# Reshaping a nanobody against 6-carboxy-5,6,7,8-tetrahydropterin synthase

A single tryptophan sits among the helices and loops that form this site on bacterial 6-carboxy-5,6,7,8-tetrahydropterin synthase. The binder is a 123-residue nanobody, and each variant is compared with the best so far, the working design. All structures and binding effects here are computed, and however reasonable they look, none is measured.

Target: MWIISKEFRFDAAHKLPHHDGKCQRLHGHSFVGKVSIKSDSLKSEGSQVGMVLDYGIIKKYLEPMRDRYLDHHYLNESTGLENPTSEELARWIFNYLKQDGLEGLYSVEIQETCTSSCIYFGEDEA

Starting nanobody: QVQLVESGGGLVQAGGSLRLSCAASGFKFSNYEMGWYRQAPGKEREFVAAISGSVGITYYADSVKGRFTISRDNAKNTVYLQMNSLKPEDTAVYYCAVRMFASPYSPELKTYWGQGTQVTVSS

Predicted complex (target, then binder):
Amino acid sequence: MWIISKEFRFDAAHKLPHHDGKCQRLHGHSFVGKVSIKSDSLKSEGSQVGMVLDYGIIKKYLEPMRDRYLDHHYLNESTGLENPTSEELARWIFNYLKQDGLEGLYSVEIQETCTSSCIYFGEDEA
Amino acid sequence: QVQLVESGGGLVQAGGSLRLSCAASGFKFSNYEMGWYRQAPGKEREFVAAISGSVGITYYADSVKGRFTISRDNAKNTVYLQMNSLKPEDTAVYYCAVRMFASPYSPELKTYWGQGTQVTVSS
């Protein structure tokens, strides 16, 4: 079993309307996102032989989403999230990439500060 | 309203070819993976092929690899299935499908299906 990951970064603004204090007001952050792909096997043929998934392919899924919705955007409007916490953003990104067809998507992690992060794994696999 | 309308099915001799089309409406087509599934009488619906929304990466069931090609035209909101070297075992109703979350907050991934188009391969 393999897990591979790709980091990406974006600068965005948001409001958290239910938060105490300054986060209720529009403010910006530098975010670090991390997408993880899981597979029990490696590709057996083609240009990806011996890989879970080419990192360049992951990048091709990430860049349009990042550029259109995240980087240099006001997240409340661009994502449609009323309260875009790290948790809600991780889920939004996961759902977007899953619907777009990113193979083997396992988790999305959002780091809003250098000491804390949220990881979303999608629906429960009980 | 998500709508998926398949066309291009029919009767064909073994070894022949068909091209299925699926016209999509009611959603931002280019943002979603599209798929083809099939169901033979008395059998469960099975995966045939899929194509990613933004990247164009394709996936195939082992039983159709090398014979079928999925493609899409985002300008026409249409996904295609080119079926070559058809076998009697390919006889089924073929369904176009899209999977999407109902909202940004929903954990439920829902599949929307077309009405299906019949493909019959005679020996």

Numbering runs sequentially along each chain, not by an antibody scheme. Residues belong to the nanobody unless marked as the target's.

## 1. Tyr32Arg

Tyr32, in CDR1, rests against target Gln99. With arginine there, predicted affinity rises, and this becomes the working design. Arg32 keeps the contact, while neighboring Asn31 gains a hydrogen bond to target Tyr96, so the benefit may be indirect.

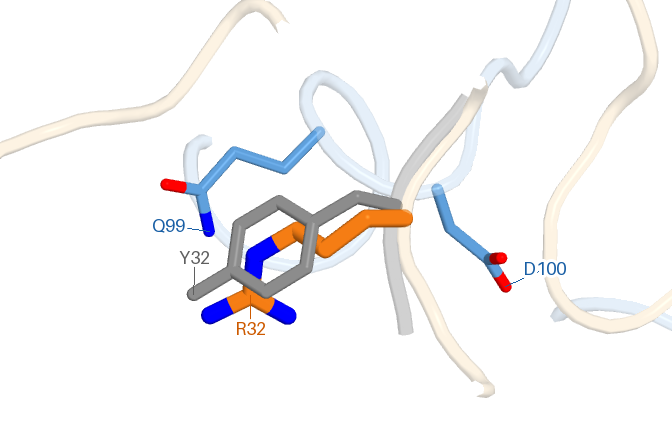
Tyr32Arg beside target Gln99 and Asp100, with the old side chain gray, the new one orange and target residues blue. In every panel, a dashed line is a polar contact in that particular model; a bond that most other predictions lack is treated as absent in the text.

## 2. Arg32Tyr, Gly53Val, Phe101Tyr

Arg32 touches target Gln99, and the backbone of Gly53 in CDR2 hydrogen-bonds to target Asp100. Phe101, in CDR3, lies against target Asn95, Lys98 and Gln99. The variant scores far below the working design and finds no reliable pose. Valine may crowd the close backbone approach at 53, though that mutation is not tested alone.

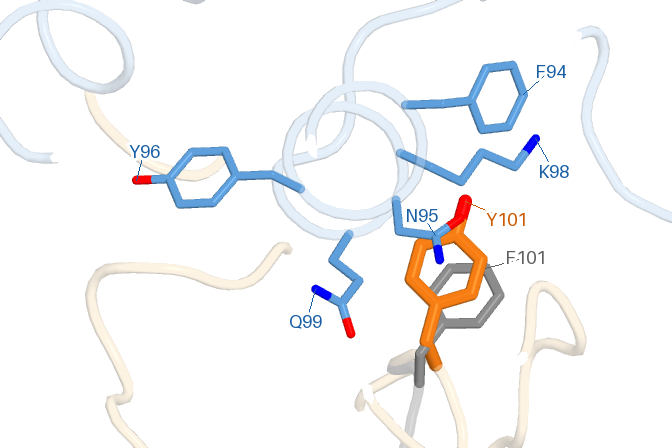
Phe101Tyr, laid onto the earlier pose, near target Asn95, Lys98 and Gln99.

## 3. Val55Gly, Tyr59Arg, Pro107Arg

In CDR2, Val55 contacts target Lys60 and Tyr61, and Tyr59 grazes target Gly101 and Glu103. Pro107, in CDR3, meets target Glu123. Predicted affinity rises sharply, and all three mutations are kept.

The pose shifts. Gly55 has no steady contact, while Ser30 and Asn31 now hydrogen-bond to target Arg68 and Tyr69, respectively. Some earlier bonds go, including that of Asn31 to target Tyr96. Arg59 brushes target Glu103 and Arg107 lies against target Glu123, so charge complementarity may help, but the credit cannot be divided.

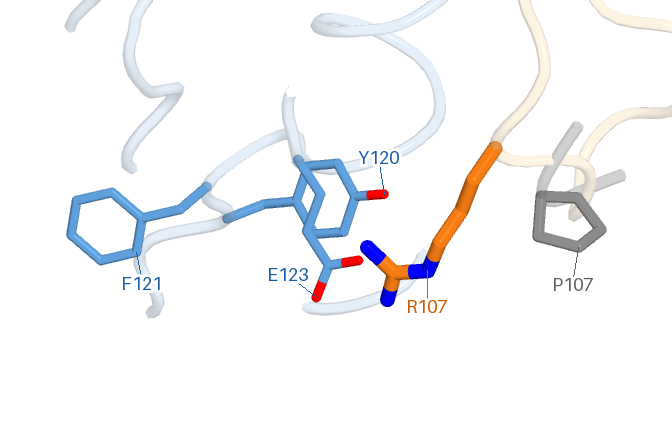
Pro107Arg beside target Tyr120, Phe121 and Glu123.

## 4. Asn31Pro, Ser54Asp, Tyr105Ala

Asn31 bonds to target Tyr69 and touches target Tyr96. Ser54 sits against target Pro64, and Tyr105 against target Arg91. By the model, this variant is much less likely to bind, and its placement is uncertain. Proline lacks the hydrogen-bonding amide and alanine removes a broad ring, either of which could be costly.

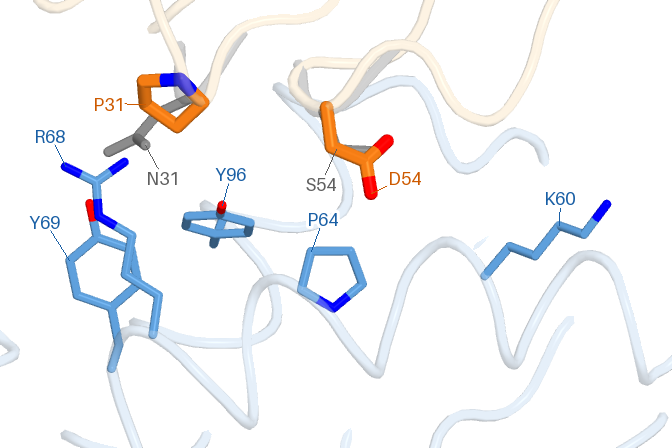
Asn31Pro and Ser54Asp, laid onto the earlier pose, near target Pro64, Arg68, Tyr69 and Tyr96.

## 5. Asn31Phe, Ile57Thr, Phe101Tyr

Asn31 bonds to target Tyr69, Ile57 in CDR2 covers target Lys60 and Tyr61, and Phe101 lies along target Asn95, Lys98 and Gln99. The result is far inferior by the score. Phe31 reaches target Trp92 but loses the hydrogen bond, and the smaller Thr57 gives up target Lys60. Tyr101 keeps the old contacts, so the other two mutations are likelier causes.

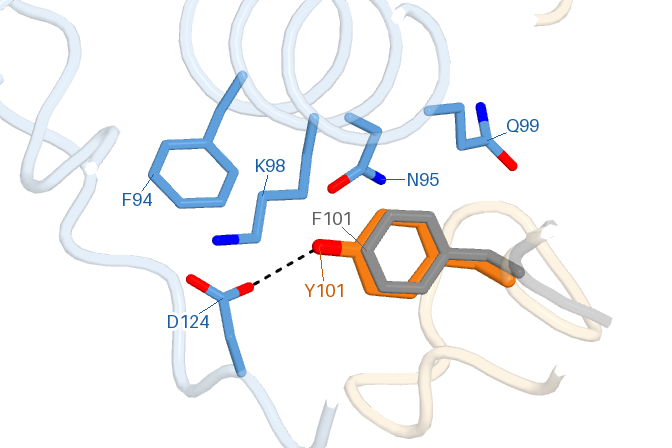
Phe101Tyr among target Phe94, Asn95, Lys98 and Gln99.

## 6. Arg107His

Arg107 lies against target Glu123. Histidine leaves predicted affinity about level, and arginine stays. The shorter, mostly neutral ring makes the same contact, suggesting that a full positive charge is unnecessary here at this stage.

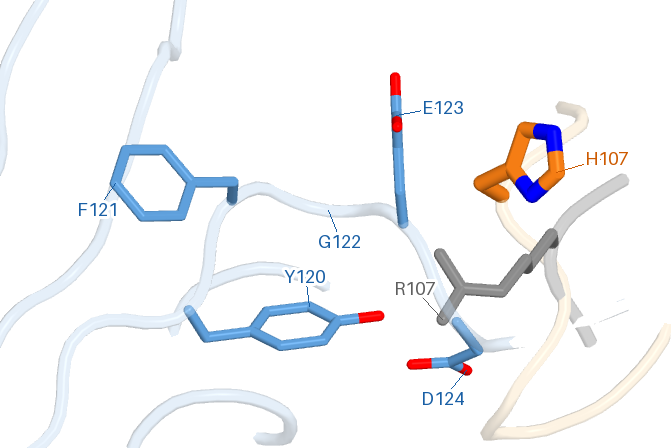
Arg107His beside the target stretch from Tyr120 to Asp124.

## 7. Arg32Tyr, Ile57Tyr, Glu108Arg

Arg32 touches target Gln99, Ile57 touches target Lys60 and Tyr61, and Glu108 in CDR3 has no lasting partner. The variant scores about even with the working design and is not adopted. Tyr32 retains its contact, Tyr57 meets target Ile57 and Tyr61, and Arg108 skims target Glu125. Lys28 also bonds to target Tyr69, but the added contacts bring no net gain.

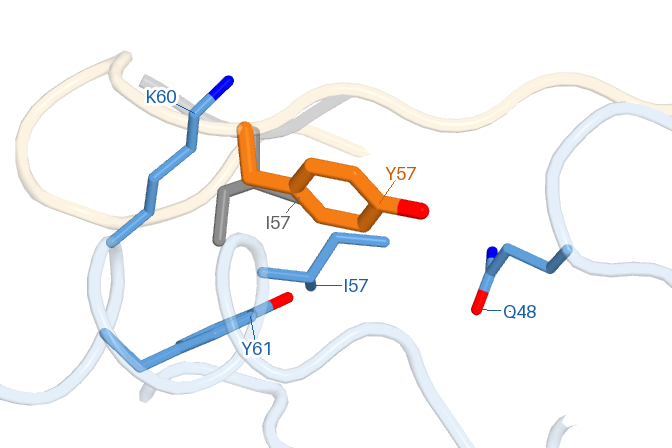
Ile57Tyr near target Ile57, Lys60 and Tyr61.

## 8. Arg99Lys

Arg99, in CDR3, only brushes target Gln99. The model finds the lysine variant about as likely to bind, so nothing changes. Lysine preserves both the charge and the faint contact, which probably explains the tie.

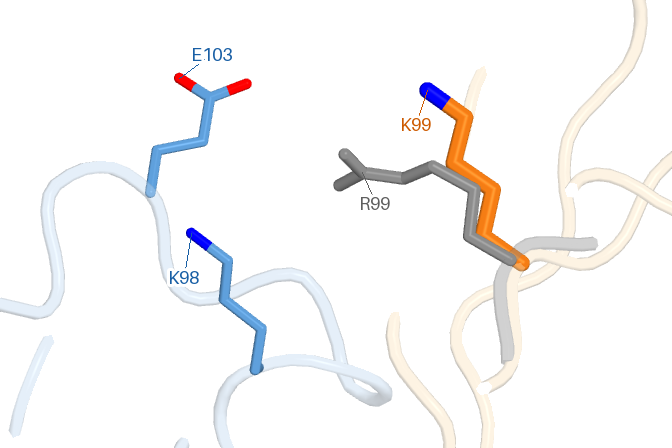
Arg99Lys with target Lys98 and Glu103.

## 9. Arg32Tyr, Pro104Tyr, Tyr105Arg

Arg32 contacts target Gln99. In CDR3, Pro104 grazes target Arg91 and Asn95, while Tyr105 leans on target Arg91. This combination is superior by the score and becomes the working design.

Tyr104 nestles against target Leu81, Arg91 and Trp92. It hydrogen-bonds to the side chain and backbone of target Glu88, and its own backbone bonds to target Asn95. Arg105 forms a salt bridge with target Glu88, despite the like charge of target Arg91 nearby. Asn31 gains a bond to target Arg68. Since Tyr32 merely keeps its contact, the CDR3 pair probably supplies the gain.

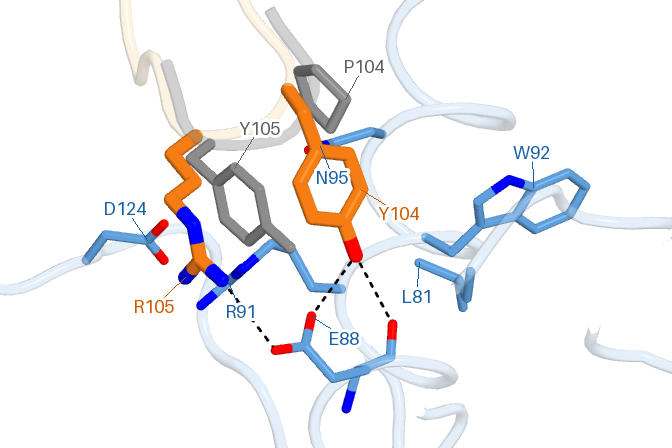
Pro104Tyr and Tyr105Arg among target Leu81, Glu88, Arg91, Trp92 and Asn95.

## 10. Tyr32Gln, Ser52Asn, Phe101Arg

Tyr32 rests on target Gln99, Ser52 in CDR2 skims target Tyr61 and Asp100, and Phe101 spans target Asn95, Lys98 and Gln99. Predicted affinity falls steeply. Asn52 adds a hydrogen bond to target Asp100, but Gln32 makes only glancing contact, and Arg101 stops packing against target Lys98 and Gln99. Losing two aromatic faces may outweigh the new bond.

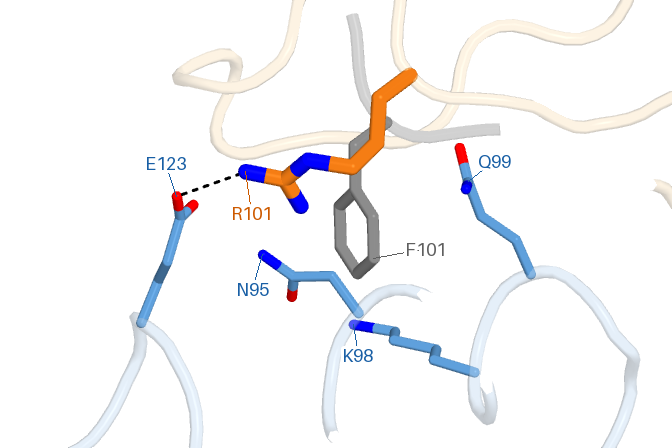
Phe101Arg near target Asn95, Lys98 and Gln99.

## 11. Asn31Trp

Asn31 hydrogen-bonds to target Arg68 and Tyr69 and touches target Tyr96. With tryptophan, the design scores below the working one. Trp31 keeps a bond to target Tyr69 and reaches target Trp92, but both it and Ser30 lack bonds to target Arg68. The backbone bond from Tyr104 to target Asn95 also goes, so the bulky ring may unsettle the wider fit.

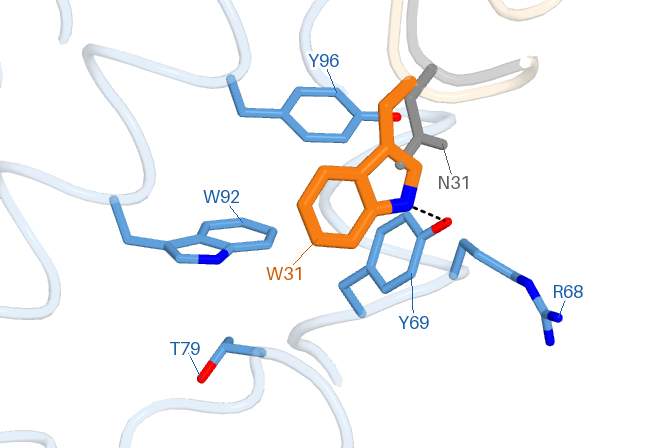
Asn31Trp among target Arg68, Tyr69, Trp92 and Tyr96.

## 12. Glu33Asp, Ser54Thr, Tyr104Phe

Glu33, in CDR1, pairs backbone to backbone with target Gln99. Ser54 touches target Pro64, and Tyr104 bonds to target Glu88. These conservative swaps make binding much less likely, by the model, and no dependable pose emerges. Phenylalanine lacks the hydroxyl suited to target Glu88, a plausible but unisolated cause.

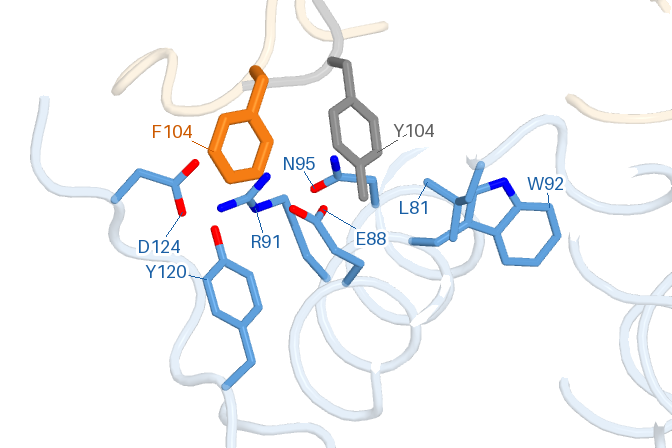
Tyr104Phe, laid onto the earlier pose, near target Leu81, Glu88, Arg91 and Trp92.

## 13. Arg59Phe

Arg59 makes only slight contact with target Glu103. Phenylalanine proves far inferior by the score, leaving the complex without a trustworthy arrangement. So faint a contact does not explain so large a loss.

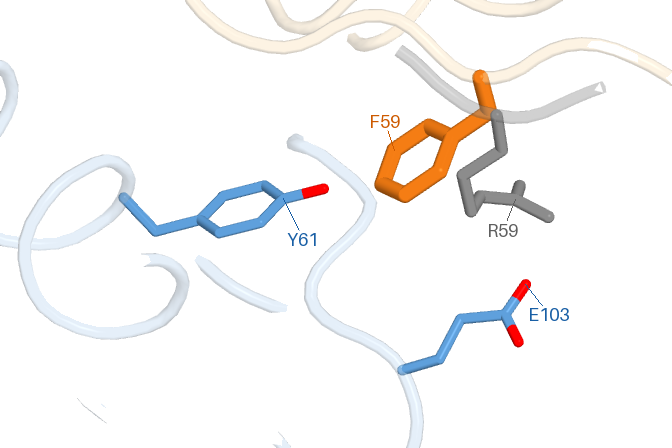
Arg59Phe with target Tyr61 and Glu103.

## 14. Arg59Gly

This mutation removes the side chain that brushes target Glu103. Predicted affinity falls heavily, again with no settled pose. Tyrosine and arginine both support a pose while phenylalanine and glycine do not, so position 59 may need a long side chain with a polar tip.

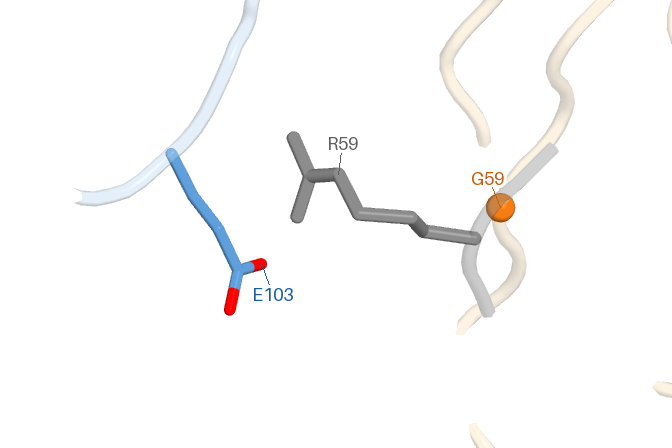
Arg59Gly beside target Glu103.

## 15. Tyr32Phe, Arg99Leu, Tyr104Asn

Tyr32 contacts target Gln99, which Arg99 grazes, and Tyr104 fills the space by target Leu81, Arg91 and Trp92. The variant scores far below the working design and cannot be placed with confidence. Asparagine is probably too short to replace that ring, although the other mutations may contribute.

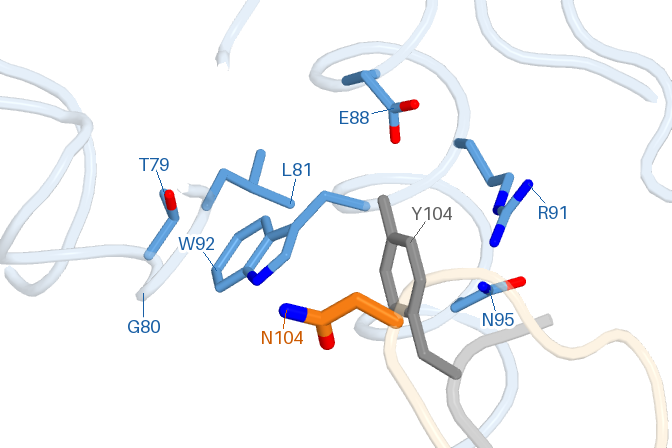
Tyr104Asn near target Leu81, Glu88, Arg91 and Trp92.

## 16. Ser54Tyr

Ser54 sits against target Pro64. Predicted affinity holds roughly steady with tyrosine, and serine is retained. The ring adds contact with target Arg68, and Asn31 bonds to target Tyr96, but Ser30 and Asn31 lose their bonds to target Arg68. Those bonds therefore appear replaceable.

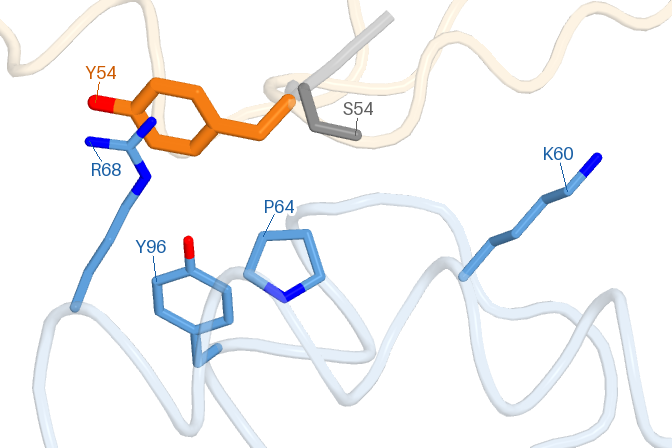
Ser54Tyr near target Lys60, Pro64 and Arg68.

## 17. Ser30Arg, Gly53Ser, Arg105Met

Ser30 bonds to target Arg68, the Gly53 backbone bonds to target Asp100, and Arg105 pairs with target Glu88. The variant is less likely to bind, by the model. Ser53 adds a bond to target Asp100, but Arg30 brings positive charge close to target Arg68, and Met105 forfeits the salt bridge. Either electrostatic change could account for the decline.

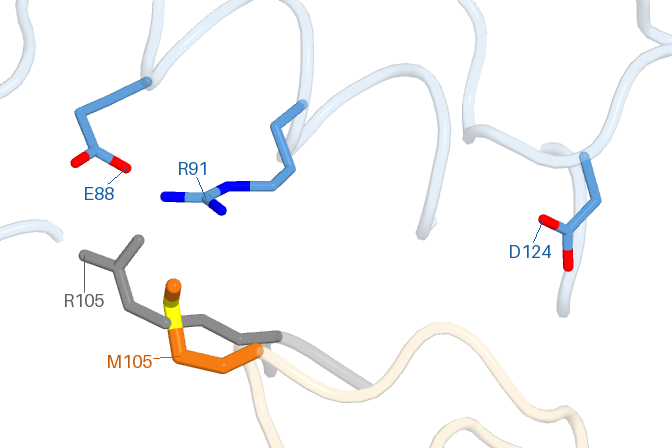
Arg105Met beside target Glu88 and Arg91.

## 18. Phe101Gln, Arg105Trp, Arg107Tyr

Phe101 lies along target Asn95, Lys98 and Gln99, and Arg105 pairs with target Glu88. In the current design, Arg107 hydrogen-bonds to target Asn95, Tyr120 and the Gly122 backbone. The variant is far inferior by the score. Gln101 gains a bond to target Asn95 but leaves target Lys98, and Trp105 has no salt bridge. Tyr107 trades the arginine's bonds for a backbone bond to target Lys98. These losses probably add up.

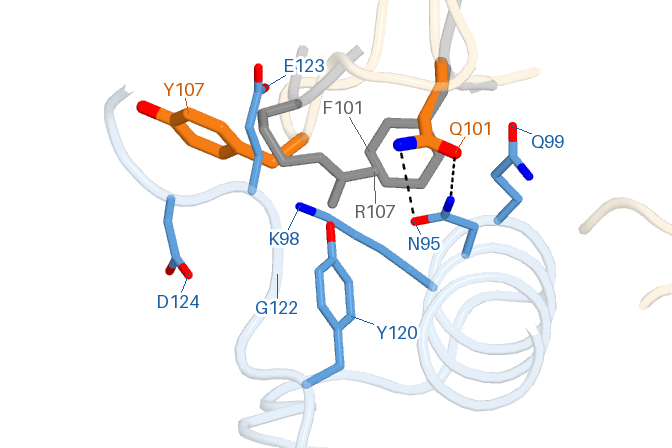
Arg107Tyr and Phe101Gln near target Asn95, Lys98, Gln99, Tyr120 and Glu123.

## What the target favors

The best design is variant 9, which scores far above the start and has a confidently modelled interface. It carries Val55Gly, Tyr59Arg, Pro104Tyr, Tyr105Arg and Pro107Arg.

Final nanobody: QVQLVESGGGLVQAGGSLRLSCAASGFKFSNYEMGWYRQAPGKEREFVAAISGSGGITRYADSVKGRFTISRDNAKNTVYLQMNSLKPEDTAVYYCAVRMFASYRSRELKTYWGQGTQVTVSS

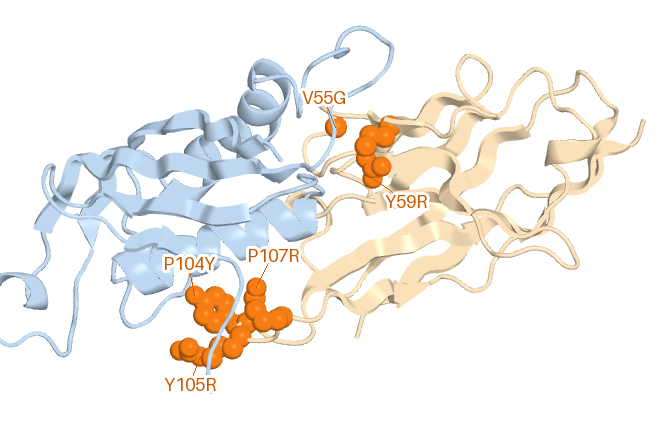
The final complex, with the target pale blue, the nanobody pale orange and side chains that differ from the start as orange spheres.

The predictions favor a CDR3 that combines rings with positive charge: Phe101 along target Asn95, Lys98 and Gln99, Tyr104 beside target Trp92 and bonded to target Glu88, Arg105 pairing with that glutamate, and Arg107 reaching toward target Tyr120 and Glu123. Much of this evidence comes from combined mutations.

Elsewhere they favor a compact, polar Asn31 by target Tyr69, backbone bonds from Glu33 and Gly53 to target Gln99 and Asp100, a sizeable side chain at 57 over target Tyr61, and arginine at 59. Positions 32, 54 and 99 allow some variation. The clearest changes to avoid are tryptophan at 31 and phenylalanine or glycine at 59. With less certainty, the predictions also discourage removing the rings at 101 and 104, dropping the salt bridge at 105, or placing positive charge beside target Arg68.